# A nanobody against a TusA family sulfurtransferase

The target is a sulfurtransferase TusA family protein from Pseudomonadota.

Target sequence: MPPEIDARNLICPLPVLRLRKALGGLEPGGCIVLVATDPMARIDVPHFCAEQGHALISVEERGGGALGFVIRKGG

Starting nanobody, numbered sequentially along the chain: QVKLQESGGGLVQPGGSLRLSCASSVPVSSLIAPGWYRQAPGKQRELVAGIDSSGSTEYADSVKGRFTISRDDAKNTVFLQMNSLTTEDTAVYYCNALFQEGGRVYNYWGQGTQVTVSS

All structures and binding changes here are computed predictions, and none has been checked by measurement.

## 1. G103R + V105F

Predicted call on G103R + V105F: it reduces binding. In the starting design, binder V105 in CDR3 hydrogen-bonds backbone to backbone with target L56 and nestles against target L56, S58 and V59. Binder G103 only grazes target L56 and I57. The candidate cannot be placed reliably, so its new contacts are unknown. Both swaps add bulk beside a target strand and may crowd it. The starting design remains the parent, the best design so far.

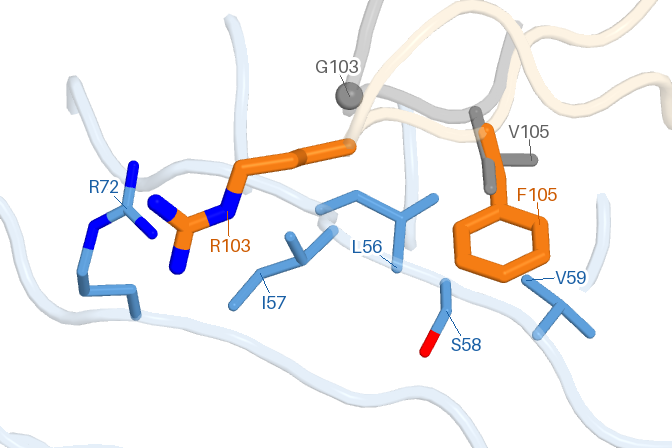
V105F and G103R laid onto the parent's pose near target L56 to V59, with old side chains gray, new ones orange and target residues blue. Each close-up shows one of several predicted models, with close polar atoms joined by dashes; the text goes by what most predictions agree on, which may be fewer bonds.

## 2. A33V + E58Y

The model suggests that A33V + E58Y leaves affinity higher than before. In CDR1, binder A33 touches target L67 and hydrogen-bonds through its backbone to target R42 and E61. V33 keeps only the R42 bond but rests against all three. In CDR2, binder E58 scarcely reaches the target, whereas Y58 lies against target G65.

Elsewhere, binder Y37 gains contact with target I43, and binder N96 gains a hydrogen bond to target R42. A closer fit plausibly explains the gain, though neither swap can claim it alone. This candidate becomes the parent.

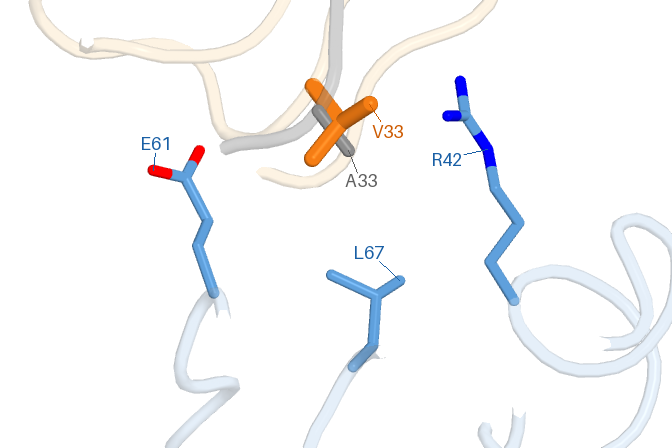
A33V beside target R42, E61 and L67.

## 3. L98I + R104D

It would seem that L98I + R104D leaves predicted affinity much lower. In the parent's CDR3, L98 leans on target V59, and R104 sits near the like charge of target R72. Aspartate should remove that repulsion, yet no dependable pose emerges. Isoleucine's different branching or the loss of arginine's long side chain may outweigh any benefit. The parent stays.

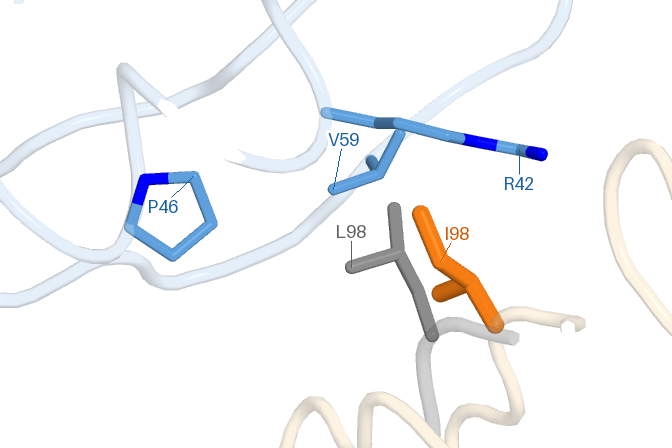
L98I near target R42, P46 and V59.

## 4. V33Y + R104F

Against the target, the V33Y + R104F form is predicted to perform far worse than the parent, and it is dropped. Binder V33 fits among target R42, E61 and L67, where a tyrosine ring may be too large. Phenylalanine at binder 104 removes the positive charge near target R72. With the complex uncertain, neither effect can be traced.

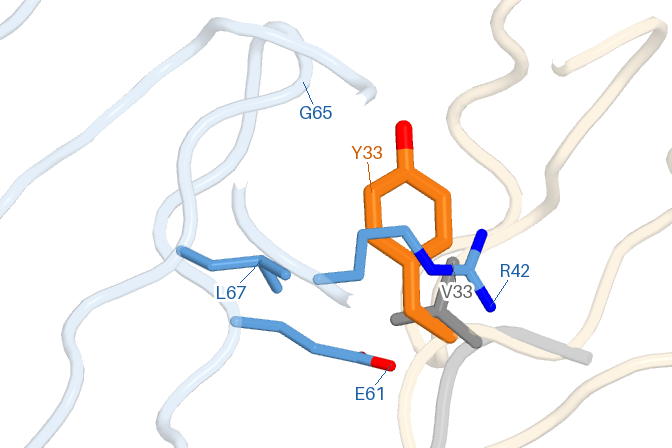
V33Y with target R42, E61, G65 and L67.

## 5. Q100L + N107P

Predicted call on Q100L + N107P: it sharply reduces binding. The parent's Q100 and N107, both in CDR3, hydrogen-bond to the target backbone at I57 and R42 respectively. Neither leucine nor proline has a side chain that can do this, and the candidate finds no convincing pose. Either lost bond could matter. The parent is kept.

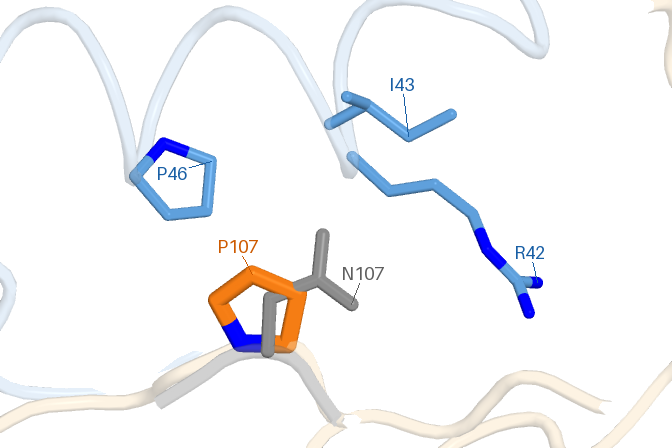
N107P laid onto the parent's pose near target R42, I43 and P46.

## 6. S53K + N96F

The model suggests that S53K + N96F raises affinity. In CDR2, binder K53 keeps serine's backbone hydrogen bond to target E61 and replaces its side-chain bond with close contact. The charges are complementary, although no salt bridge appears.

At the base of CDR3, F96 trades asparagine's hydrogen bond to target R42 for packing against target R42 and I43. Binder V33 also loses its bond to that arginine. An aromatic ring suits both isoleucine and arginine's long stem, so the added packing may repay the lost bonds. Both swaps enter the new parent.

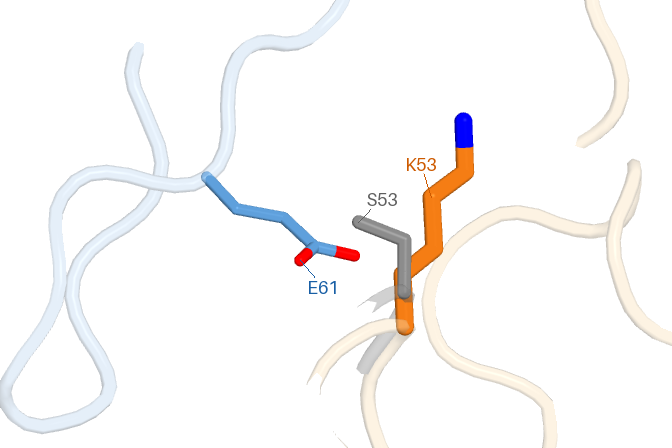
S53K beside target E61.

## 7. D52Y + V105L

It would seem that D52Y + V105L leaves predicted affinity far lower. Binder D52 in CDR2 presses against target E61, acid against acid, and tyrosine should ease that repulsion. Leucine, however, lengthens binder V105 where it pairs with the target strand at L56. No trustworthy pose is available to separate the two effects, and the parent stands.

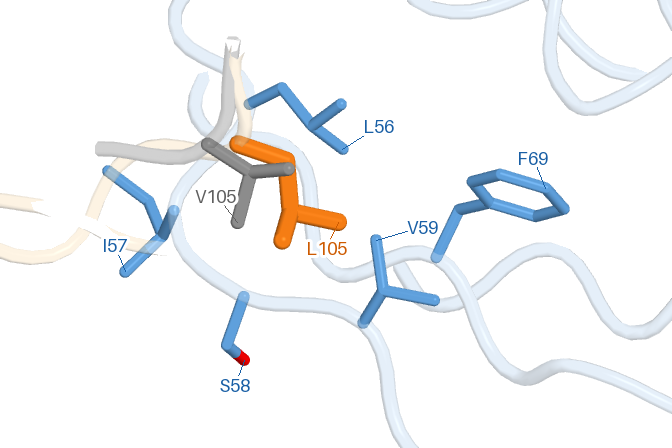
V105L laid onto the parent's pose near target L56 to V59 and F69.

## 8. L98W + R104M

The L98W + R104M form is expected to bind far worse than the parent, and it is set aside. In this parent, L98 only brushes target R42, P46 and V59, while R104 lies against target A55, still near target R72. Tryptophan might fill the space and methionine removes a like charge, but the model cannot settle on a complex. Light contact need not mean room for a large ring.

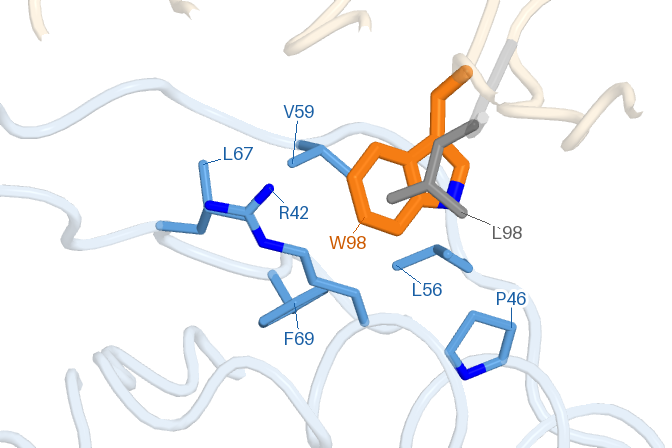
L98W among target R42, P46, L56, V59, L67 and F69.

## 9. V28I + F96N

Predicted call on V28I + F96N: it greatly reduces binding. Binder position 28 in CDR1 makes no lasting target contact with either side chain. Restoring asparagine at binder 96 gives up the ring's packing against target R42 and I43, leaving just a glancing touch on R42. Binder V33 regains its backbone bond to target R42, apparently too little compensation. The lost ring is the likelier cause, though V28I could act indirectly. The parent keeps F96.

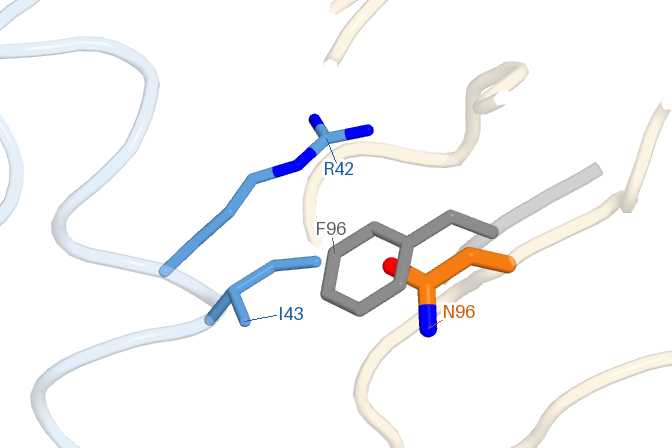
F96N beside target R42 and I43.

## 10. Y58F + V105I

The model suggests that Y58F + V105I leaves affinity much lower than before. Binder Y58 has no stable target contact in this parent, so the contacts give no reason to miss its hydroxyl. Isoleucine adds just one carbon to binder V105, against target L56, S58 and V59, yet the pose becomes unreliable. A tight preference for valine is a reasonable but unproven reading. Neither swap is retained.

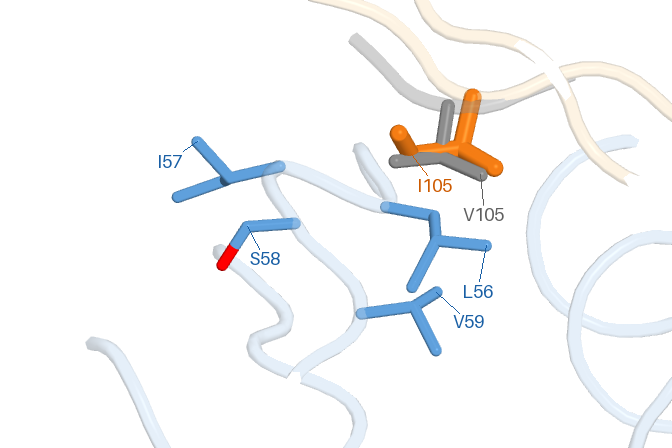
V105I along target L56, I57, S58 and V59.

## 11. L98A + R104L

It would seem that L98A + R104L leaves computed affinity far lower, so the parent continues. Alanine shortens binder L98 near target R42, P46 and V59, and leucine replaces the arginine resting on target A55. No credible complex results. Acidic, aromatic and aliphatic replacements for binder R104 have now all fared badly, but always alongside another swap, so its own role stays uncertain.

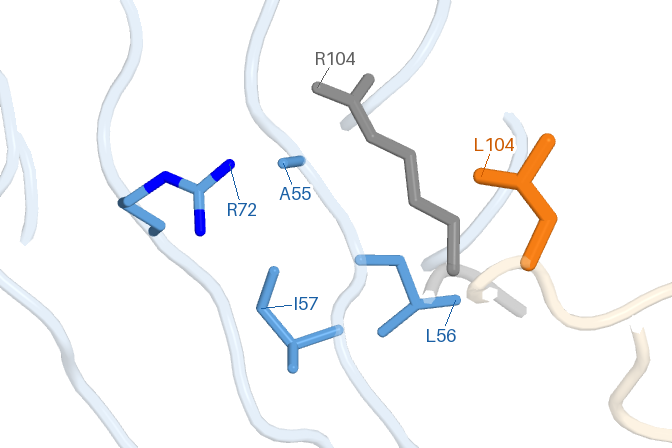
R104L near target A55, L56, I57 and R72.

## 12. I32M + F96V

The I32M + F96V form is predicted to perform far worse than the parent, which stays. Binder I32 in CDR1 sits against target V59, and binder F96 covers target R42 and I43. Both replacements are hydrophobic, but methionine is more flexible and valine has much less reach than a ring. The candidate has no clear placement, hinting that shape matters as well as hydrophobicity.

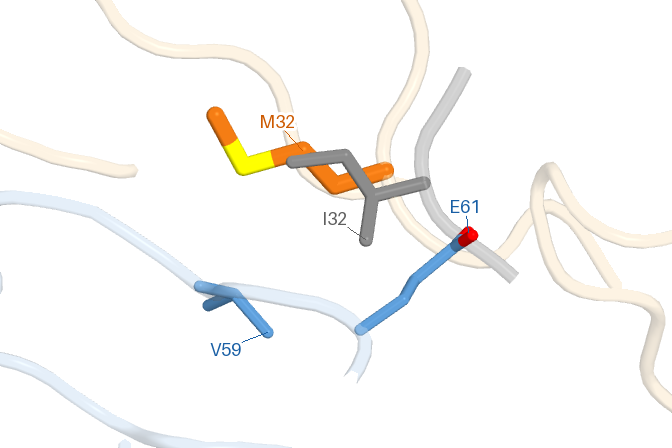
I32M near target V59 and E61.

## 13. V33L + N107P

Predicted call on V33L + N107P: it strongly reduces binding. In this parent, V33 tucks against target R42 and L67, and N107 rests on target P46 without its earlier hydrogen bond. Leucine may overfill the first site, as tyrosine may have done, while proline constrains the CDR3 backbone. The pose is too uncertain to say which matters, and neither swap is adopted.

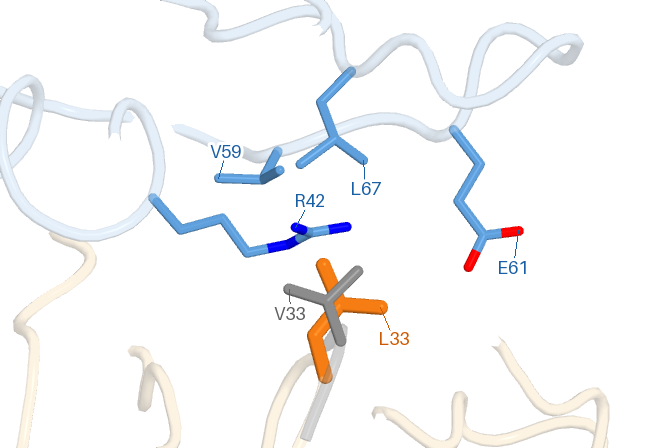
V33L with target R42, V59, E61 and L67.

## 14. D52Y + N107P

The model suggests that D52Y + N107P leaves affinity much higher than before. Binder Y52 removes the like-charge pairing with target E61, lies against target E61 and L67, and hydrogen-bonds to target R42. Binder P107 keeps the contact with target P46, while binder K53 loses its packing against target E61.

The new contacts point to tyrosine, though its share is not isolated. Each swap has already lost on this same parent, D52Y with V105L and N107P with V33L. Those partners may have been the liabilities, or these two swaps may need each other. This candidate becomes the parent.

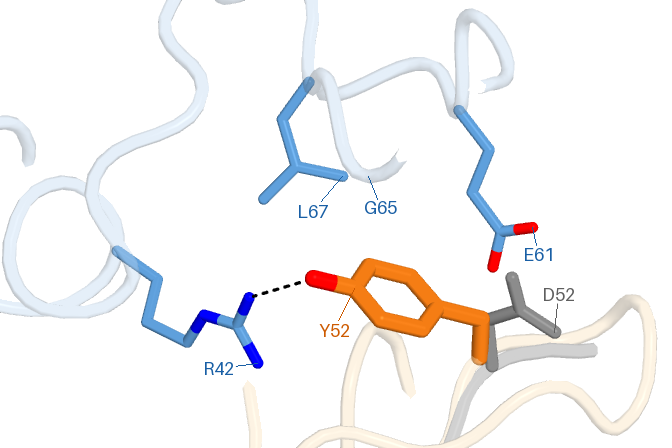
D52Y among target R42, E61, G65 and L67.

## 15. Y52N + V105M

It would seem that Y52N + V105M leaves predicted affinity lower. Binder N52 holds none of tyrosine's contacts with target R42, E61 and L67. The nanobody also adopts a different pose, with M105 pairing its backbone to target V59 instead of L56 and touching target V59 and L67. The lost ring and the shifted pairing could both contribute. The parent is unchanged.

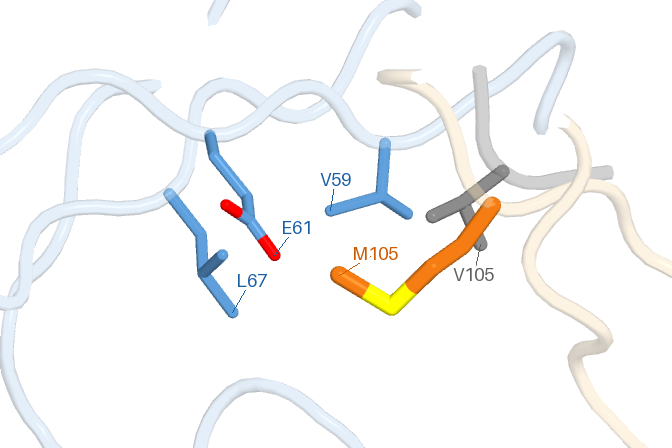
V105M near target V59, E61 and L67, with the old binder laid onto the new pose.

## 16. G50V + Y52H

The G50V + Y52H form is predicted to bind far worse than the parent, and it is discarded. Binder G50 in CDR2 has no persistent target contact, but adding a side chain could disturb its neighbours. Histidine at binder 52 is shorter than tyrosine and may fail to span target R42, E61 and L67. Without a reliable pose, both ideas remain conjecture.

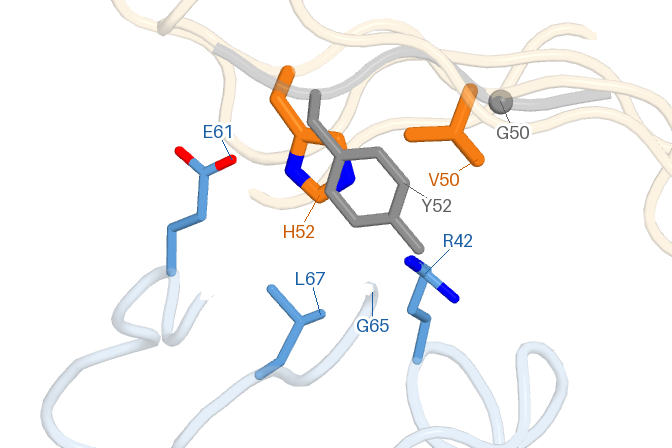
Y52H and G50V near target R42, E61, G65 and L67.

## 17. Y58I + L98S

Predicted call on Y58I + L98S: it greatly reduces binding. In this parent, Y58 rests on target P39 and L98 on target V59. Binder I58 no longer holds the target, and S98 only skims target R42. Binder V33 recovers its backbone bond to target R42, but binder Y52 loses its own bond to that residue. Smaller side chains seem to give up useful nonpolar contact at both sites. The parent stays.

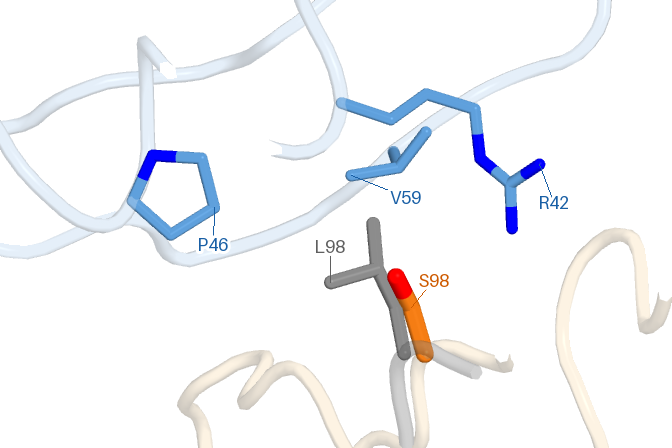
L98S near target R42, P46 and V59.

## What this target wants

Candidate 14 is the best design overall, carrying A33V + D52Y + S53K + E58Y + N96F + N107P. It is predicted to bind far better than the starting nanobody, and its interface is modelled with confidence.

Final sequence: QVKLQESGGGLVQPGGSLRLSCASSVPVSSLIVPGWYRQAPGKQRELVAGIYKSGSTYYADSVKGRFTISRDDAKNTVFLQMNSLTTEDTAVYYCFALFQEGGRVYPYWGQGTQVTVSS

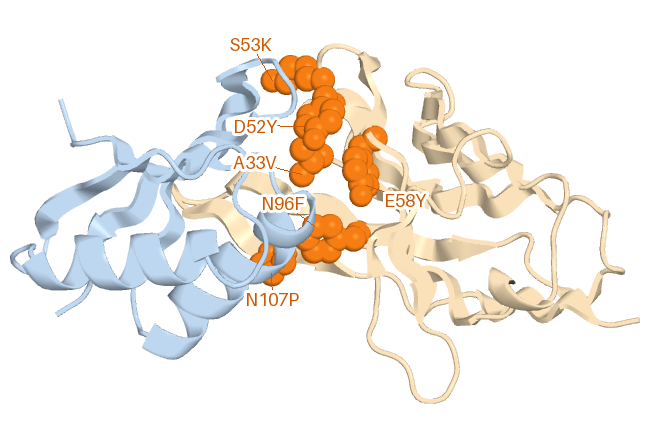
The whole final complex, with the target pale blue, the binder pale orange and side chains that differ from the start as orange spheres.

The predictions favor aromatic and nonpolar cover over the target's helical patch. Binder F96 lies on target R42 and I43, and framework Y37 and W109 also meet that isoleucine. Binder L47 and Y58 cover target P39, and binder P107 meets target P46. Around target R42, E61 and L67, they favor a compact valine at binder 33, a tyrosine at 52 that both packs and hydrogen-bonds, and a backbone bond from K53 to target E61.

Along the target strand, they favor keeping the original residues. Binder V105 pairs with target L56, binder Q100 bonds to the backbone of target I57, and binder I32, L98 and V105 gather around target V59. Binder R104 stays against target A55 despite the nearby positive charge of target R72.

The changes to avoid, as far as paired swaps can tell, are going larger than valine at binder 33 or 105, replacing L98 or R104, and giving up the rings of Y52, Y58 or F96. Overall, the predictions favor close-fitting side chains, even at the cost of some hydrogen bonds, while preserving the backbone pairing with the target strand.